# Fitting a helical minibinder to ribosomal protein uL23

How can a small helical protein cover a surface where aromatic rings and aliphatic side chains lie among charged groups and exposed backbone? Burying nonpolar atoms generally helps binding, but a polar group that loses its water needs a new partner. The target posing this problem is uL23, a protein of the large ribosomal subunit from Bacilli.

Target sequence: MDARDIIKRPVVTEESTSILDDKKYTFEVDTRATKTQVKYAIEEIFDVKVAKVNVMNYKGKLKRMGRYAGYTNKRRKAIVTVTADSKEIQFFEV

Starting minibinder, 93 residues: SKEERERRDRKLVELLFLAIKKYRRLADNLEAYKRAGGDDFAFRLQYEILMQRIEVAIRKAKKLGEAQKEKAEEIKRRLKELMKRLREIKEMQ

Predicted structure:
Amino acid sequence: MDARDIIKRPVVTEESTSILDDKKYTFEVDTRATKTQVKYAIEEIFDVKVAKVNVMNYKGKLKRMGRYAGYTNKRRKAIVTVTADSKEIQFFEV
Amino acid sequence: SKEERERRDRKLVELLFLAIKKYRRLADNLEAYKRAGGDDFAFRLQYEILMQRIEVAIRKAKKLGEAQKEKAEEIKRRLKELMKRLREIKEMQ
Repeated sequence: MDARDIIKRPVVTEESTSILDDKKYTFEVDTRATKTQVKYAIEEIFDVKVAKVNVMNYKGKLKRMGRYAGYTNKRRKAIVTVTADSKEIQFFEV
Repeated sequence: SKEERERRDRKLVELLFLAIKKYRRLADNLEAYKRAGGDDFAFRLQYEILMQRIEVAIRKAKKLGEAQKEKAEEIKRRLKELMKRLREIKEMQ
């Protein structure tokens, strides 16, 4: 799976982001993406080293569709922690 | 309490001015990356991260109390100017 298919978009909220803390980045990712796939995708896209990835699944809303019920808007998020070294990390922040 | 809120507000004002300085530097870096022919996908992700962080900063500035009203307006003005600059960077050829 290509890195651009794994990483969908960044997610920034008041709770998920400190004004001055730039080591953790949250992304919406492909629902099938593993921690390892996310790690390598971020390292490839941004030319950085990733120290840790945590993933979370969201089932969305339960919807009744006739006789069937199912969840809609399933999402997967990853919190990526980058290492605090090298010039490539400084490109992201200073 | 009122005193606790005002103390938190003064600290937040300090942090927001530091953030403006940092976000301006990040905008400089992003502009240089684009001018150097950097990858468009990486640029778009970085652009969106910075834009969303600025939007969060603006929302935090809107929550500052009356004692910080003048500084809150200045902070919001500078952050909005930075967003405008970032949109211009995105549209560069």

Every structure and every effect on binding described here comes from computation, not measurement. Each mutant is made from the best design so far, the incumbent, and replaces it only by scoring above it. Mutations are always in the binder, and target residues are labelled as such.

## The two contacting helices

In the starting design, binder Y33 on helix 1 touches target F91. On helix 2, F41 meets target R4 and I45, binder R53 lies against target V12 and Y25 while pairing with target D22, and binder K63 pairs with target E14. What does Y33N+F41Y+R53Y+K63E do?

Result: Predicted affinity falls steeply. N33 and E63 hold no steady contact, and Y53 keeps only target Y25, although Y41 adds a hydrogen bond to the backbone of target I7. Lost packing and lost salt bridges may both contribute.

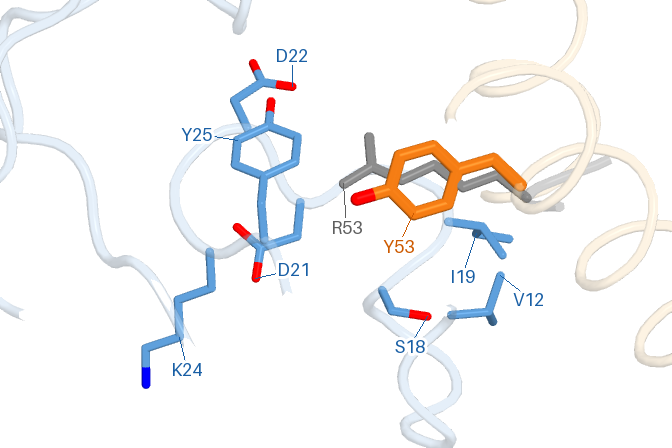
R53Y near target V12, D22 and Y25, with the old side chain in gray, the new one in orange and target residues in blue. Throughout, dashed lines are the polar contacts of just the one model drawn; a bond that most other predictions lack is treated as absent in the text.

E48, on helix 2, rests against target P10. What happens when E48R reverses its charge?

Result: The mutant scores below the incumbent. R48 still touches target P10 but sits near target R9, and binder Q52 loses its hydrogen bond to the backbone of target V12. Repulsion between the arginines is a plausible cost.

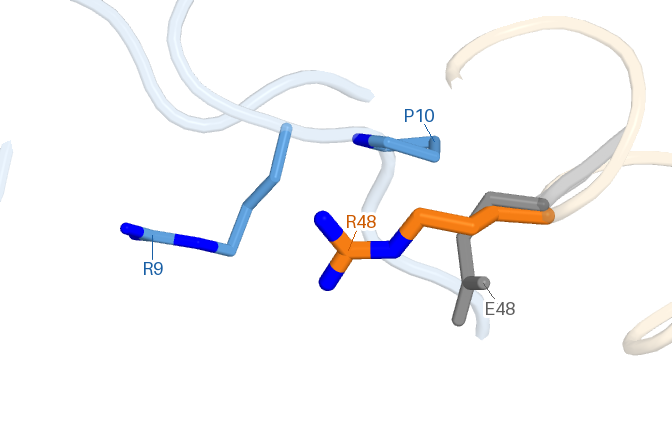
E48R beside target R9 and P10.

Its neighbor I49 fits against target P10, Y25 and F27. How does the longer, unbranched side chain of I49M fare?

Result: The mutation is predicted to be tolerated, with no gain, so I49 stays. M49 keeps target P10 and Y25 and trades target F27 for F91, suggesting that this patch accepts more than one nonpolar shape.

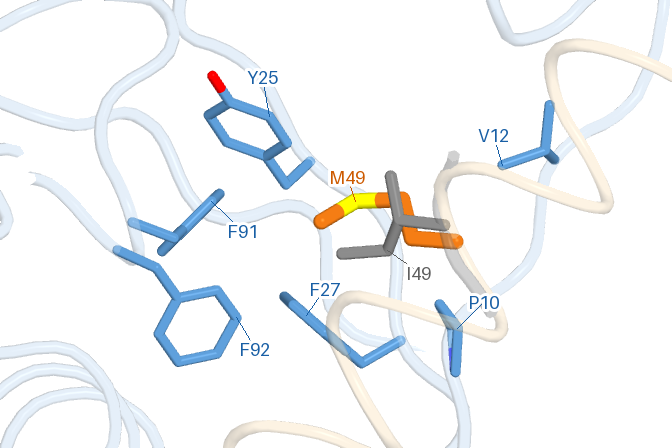
I49M among target P10, Y25, F27 and F91.

On helix 1, L18 touches target L20, while binder A19 only grazes target I19 and L20. Binder Y33 and E48 meet target F91 and P10, respectively. What follows from L18A+A19L+Y33D+E48D?

Result: This set is predicted to be severely damaging. L19 reaches target I19 and binder D48 stays on target P10, but A18 and D33 in the binder lose their partners. The new leucine apparently cannot make up for the packing lost along helix 1.

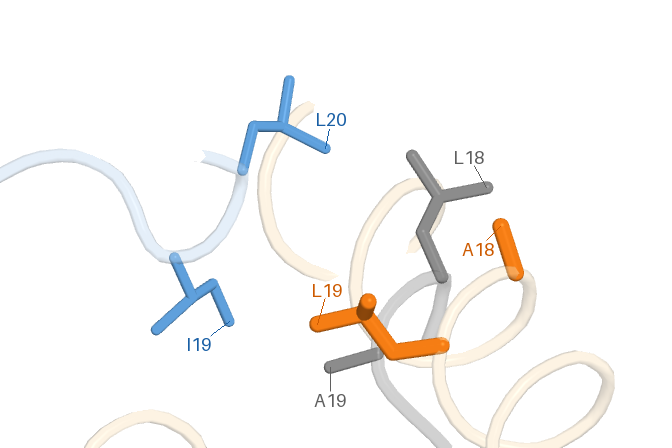
A19L and L18A opposite target I19 and L20.

F41, early in helix 2, lies against target R4 and I45. Does the hydroxyl added by F41Y alone make a difference?

Result: Predicted affinity falls. Y41 keeps those partners and hydrogen-bonds to the backbone of target I7, but contacts shift elsewhere, and binder Y33 leaves target F91. The new bond may not repay that rearrangement or the cost of stripping water from the hydroxyl.

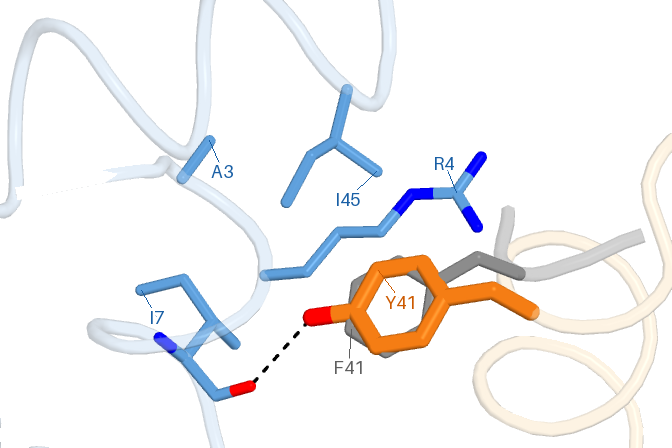
F41Y with target R4, I7 and I45.

Binder Y33 sets its ring against target F91. What if Y33E puts a carboxylate there?

Result: The mutant scores below the incumbent. E33 finds no lasting partner, and the salt bridge from binder D39 to target R4 also disappears. A charged side chain is probably a poor substitute for a ring beside phenylalanine.

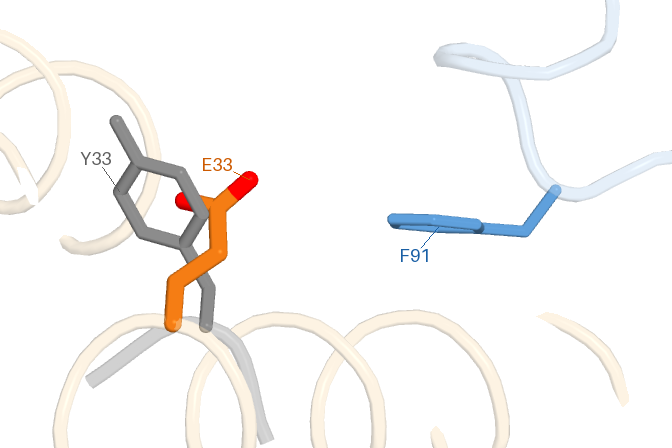
Y33E next to target F91.

## The middle of helix 2

I49 contacts target P10, Y25 and F27. Does moving its branch point, as I49L does, matter?

Result: Predicted affinity is about unchanged, and the mutation is not kept. L49 holds target P10 and Y25 and reaches target Q90 in place of F27. Nonpolar character again seems to count for more than exact shape.

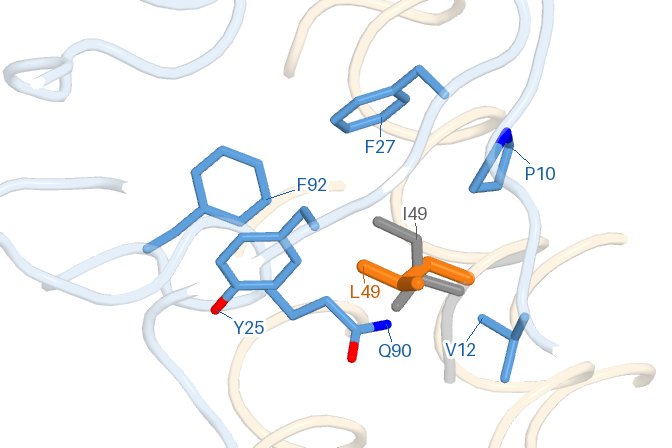
I49L among target P10, Y25, F27 and Q90.

One turn along, R53 lies on target V12 and Y25 and forms a salt bridge with target D22. What does R53P do?

Result: The mutant scores far below the incumbent. P53 touches only target T17, and binder Y33 loses target F91. Proline lacks the backbone NH that a helix needs, so distortion of helix 2 is a likelier explanation than the missing arginine alone.

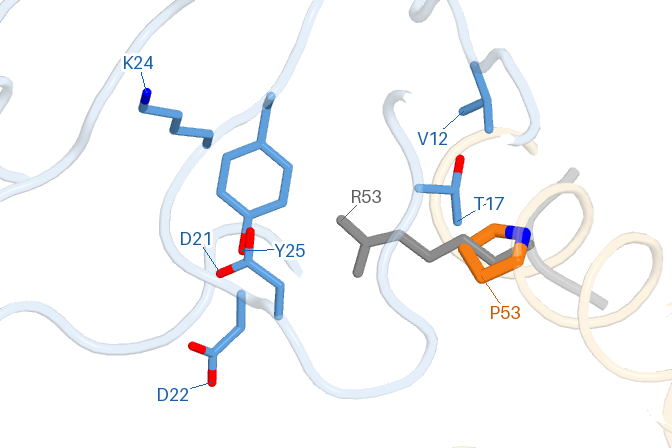
R53P near target V12, T17, D22 and Y25.

## Helix 1 and helix 2 in combination

Binder K22 hydrogen-bonds to the backbone of target L20, pairs with target D22 and, like binder L26, touches target E93. Binder F41 meets target R4 and I45, and binder E48 meets target P10. How does K22I+L26Y+F41W+E48Y fare?

Result: Predicted affinity falls sharply, and the binder can no longer be placed reliably on the target. There are no trustworthy new contacts to explain this, though the added bulk and the loss of lysine's polar bonds are candidates.

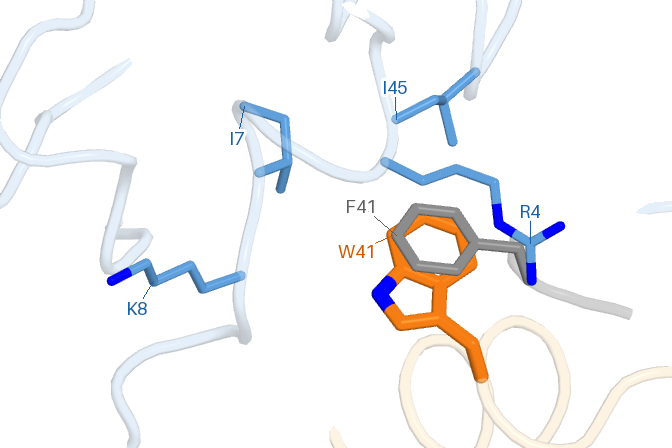
F41W with target R4, I7, K8 and I45.

Binder Y23 lightly brushes target I19. Binder E48 and I49 share target P10, with the isoleucine also on target Y25 and F27, and binder R53 engages target V12, Y25 and D22. What is the net effect of Y23H+E48R+I49L+R53Q?

Result: The mutant scores level with the incumbent, which stays. H23 has no steady contact, R48 again approaches target R9, and binder L49 sits on target P10, Y25 and Q90. Binder Q53 keeps target V12 and hydrogen-bonds to target Q90. That bond and other new contacts with target I89, Q90 and F92 may offset the cost E48R carries alone.

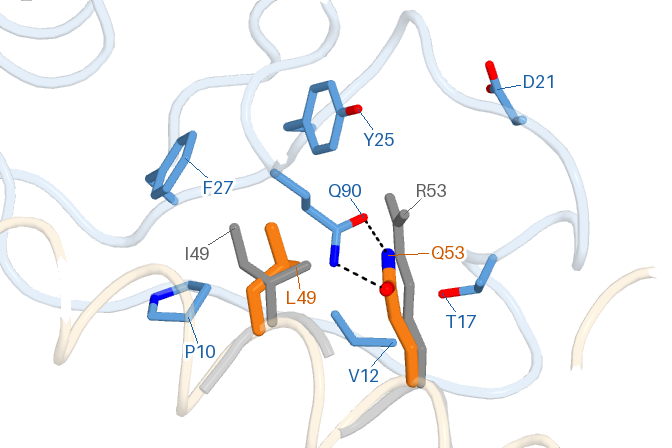
I49L and R53Q near target P10, V12, Y25 and Q90.

Binder L16 touches target I19, and binder Q52 both rests on target V12 and hydrogen-bonds to its backbone. Binder K22 engages target L20, D22 and E93, and binder F41 meets target R4 and I45. What comes of L16Y+K22Y+F41Y+Q52L?

Result: The combination is predicted to be very damaging, and no dependable binding arrangement emerges. Leucine cannot make the side-chain hydrogen bond of Q52, and F41Y is unfavorable alone, but the blame cannot be apportioned.

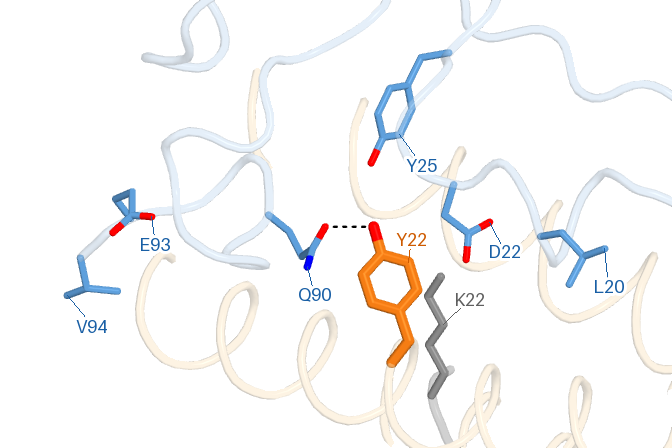
K22Y near target L20, D22 and E93.

Beside F41, which meets target R4 and I45, binder A42 just reaches target I45 and F46. Binder Q46 sits among target F46, F91 and F92, and binder K60 touches target I19. Where does F41S+A42V+Q46K+K60L land?

Result: It scores below the incumbent. S41 and V42 make only glancing contact. K46 keeps target F46 and F92 and hydrogen-bonds to the backbone of target F91, while binder L60 touches target S16 and I19. Removing the ring at position 41 and putting a charge among phenylalanines could each be costly.

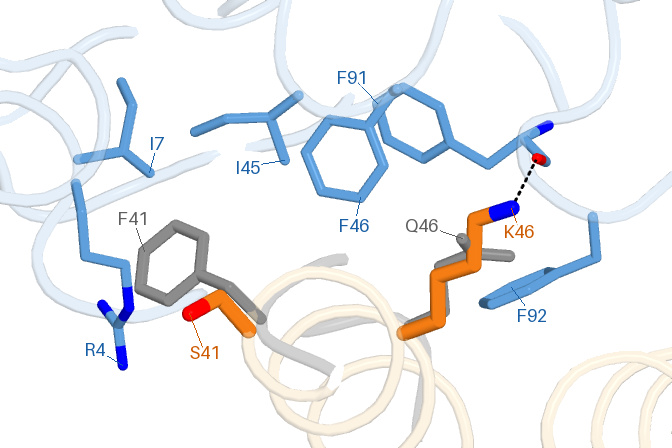
Q46K and F41S with target R4, I45, F46, F91 and F92.

Binder L16, Y33 and E48 rest on target I19, F91 and P10, respectively, and binder R25 skims target V94. What does L16A+R25E+Y33R+E48T bring?

Result: Predicted affinity falls a long way, and the modelled complex is too uncertain to read contacts from. Thinner nonpolar packing along helix 1 is one possible cause.

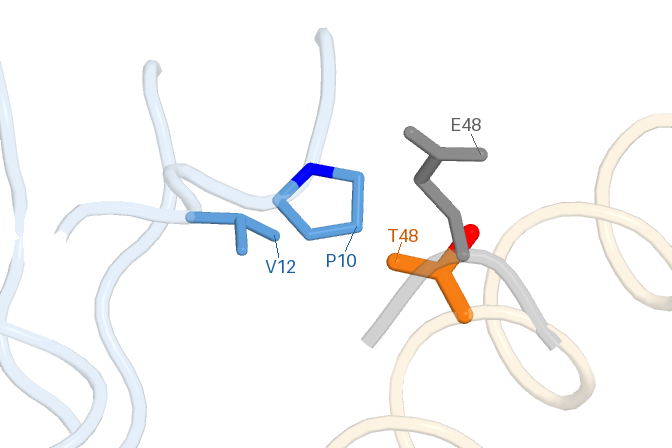
E48T beside target P10 and V12.

## The target's aromatic patches

Binder Q46, on helix 2, is surrounded by target F46, F91 and F92. What happens when Q46L exchanges its amide for a hydrocarbon branch?

Result: Predicted affinity rises, and the mutant becomes the incumbent. L46 touches the same rings, and binder N29 gains contact with target F91. Leucine probably suits this site because it covers the aromatic surface without burying a polar group.

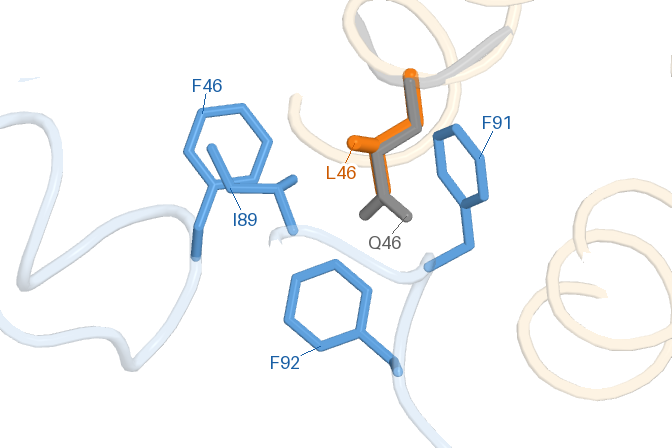
Q46L among target F46, I89, F91 and F92.

With L46 now against target F46, F91 and F92, how does the similarly sized amide of L46N compare?

Result: The mutation is predicted to be damaging, so L46 stays. N46 touches target F46 and Q90 but loses target F91 and F92, supporting the inference that this position prefers a nonpolar side chain.

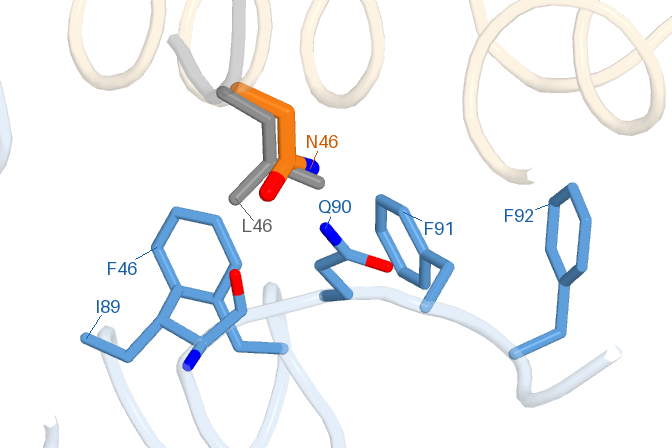
L46N with target F46, Q90, F91 and F92.

In this incumbent, I49 contacts target P10 and F27. What does I49M do alongside binder L46?

Result: The mutant scores about the same and is not carried forward. M49 lies on target P10 and Y25, and binder N29 loses target F91. Swapping one aromatic partner for another looks like an even trade.

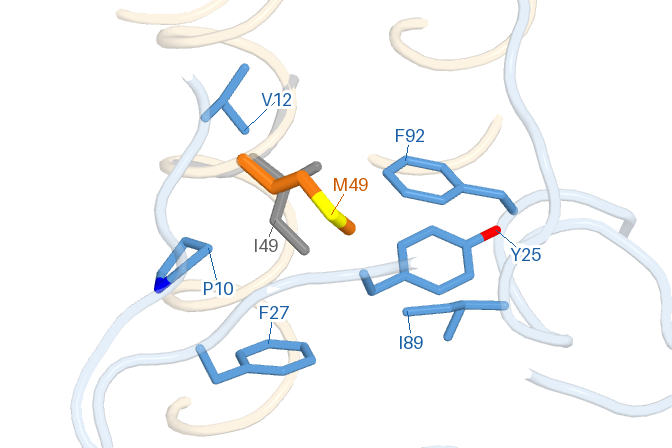
I49M near target P10, Y25 and F27.

Binder L15 grazes target I19 and L20, and binder A42 grazes target I45 and F46. Binder N29 touches target F91 and hydrogen-bonds to the backbone of target Q90, while binder I49 meets target P10 and F27. How does L15E+N29A+A42K+I49M fare?

Result: The set is predicted to be advantageous, and all four mutations pass into the new incumbent. K42 now lies against target I45 and F46, binder M49 spans target P10, Y25 and F27, and binder E15 and A29 make only faint contact. The long hydrocarbon stem of lysine may cover surface that alanine leaves open, but no mutant isolates that effect.

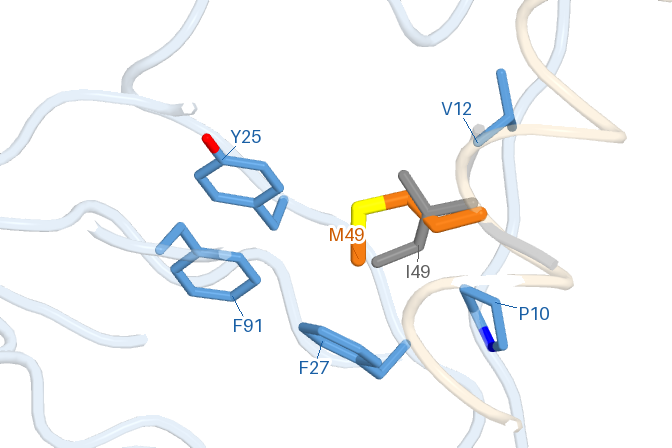
I49M with target P10, V12, Y25, F27 and F91.

## Along helix 2 and around the bundle

Binder R53 now touches only target V12. Binder K2 on helix 1, and K76 and K80 on helix 3, have no steady contact with the target. What does K2R+R53L+K76I+K80R change?

Result: The mutations are predicted to be tolerated, without improvement, and the incumbent stands. L53 keeps target V12, binder L50 gains target F92, and the other mutated positions stay out of the interface. Position 53 apparently does not need a charge.

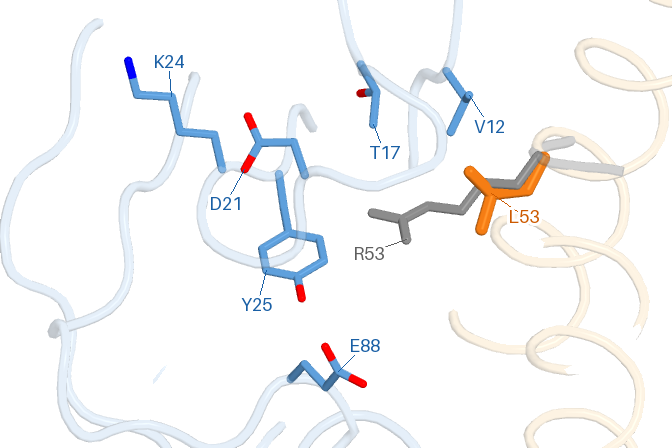
R53L near target V12, T17 and Y25.

Binder E15 brushes target I19 and L20, and binder L30 rests on target F92. On helix 2, L45 meets target I45 and F46, and binder R59 forms a salt bridge with target E14. What follows from E15A+L30F+L45V+R59H?

Result: The mutant scores far below the incumbent. A15 and F30 have no steady contact, and V45 keeps target F46 but trades target I45 for P10. Binder H59 touches and hydrogen-bonds to target E14 without a salt bridge. Poorer nonpolar packing and the lost charge pair may both matter.

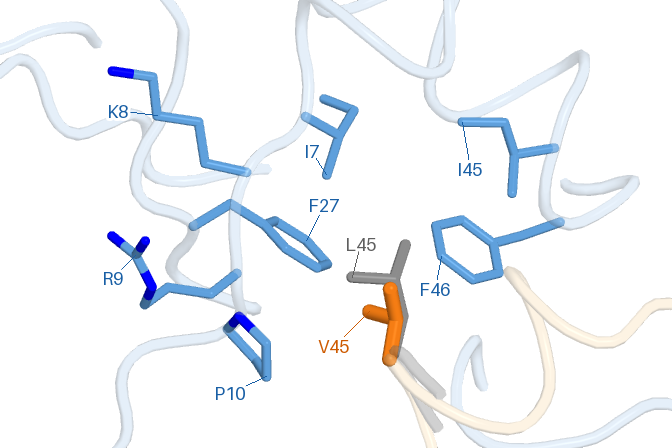
L45V among target P10, F27, I45 and F46.

## The whole interface

The best design carries L15E+N29A+A42K+Q46L+I49M. It scores far above the starting design, and its interface is predicted with confidence.

Final sequence: SKEERERRDRKLVEELFLAIKKYRRLADALEAYKRAGGDDFKFRLLYEMLMQRIEVAIRKAKKLGEAQKEKAEEIKRRLKELMKRLREIKEMQ

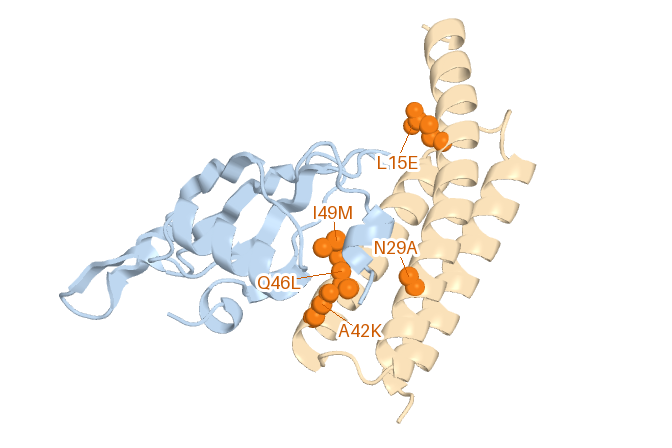
The final complex, with the target in pale blue, the binder in pale orange and side chains that differ from the start as orange spheres.

The predictions favor a nonpolar stripe along binder helix 2. The clearest preference is for leucine at position 46, against target F46, F91 and F92. Position 41 does better with phenylalanine than tyrosine beside target R4 and I45, while position 49 accepts isoleucine, leucine or methionine near target P10, Y25 and F27. Binder K42 and L45 extend the stripe over target I45 and F46, although the evidence for them comes only from combined mutations.

Helix 1 adds leucines, with L16 and L18 on target I19 and L20, and binder L26 and L30 on target F92. Every mutant that replaces binder Y33 scores lower, so keeping that ring is favored, even though it is not among the steady contacts of the final complex.

Polar contacts border this core. Binder Q52 hydrogen-bonds to the backbone of target P10 and V12, binder R59 and K63 pair with target E14, and binder D39 and K22 pair with target R4 and E88, respectively. None of these binder residues is mutated alone, so their individual worth is uncertain. Position 53 is more permissive, accepting glutamine or leucine within larger sets.

The predictions disfavor proline in the middle of helix 2, polar or charged side chains at position 46, and an uncompensated positive charge at position 48 near target R9. They favor a binder that covers the target's phenylalanines with hydrocarbon and keeps the surrounding hydrogen bonds and charge pairs.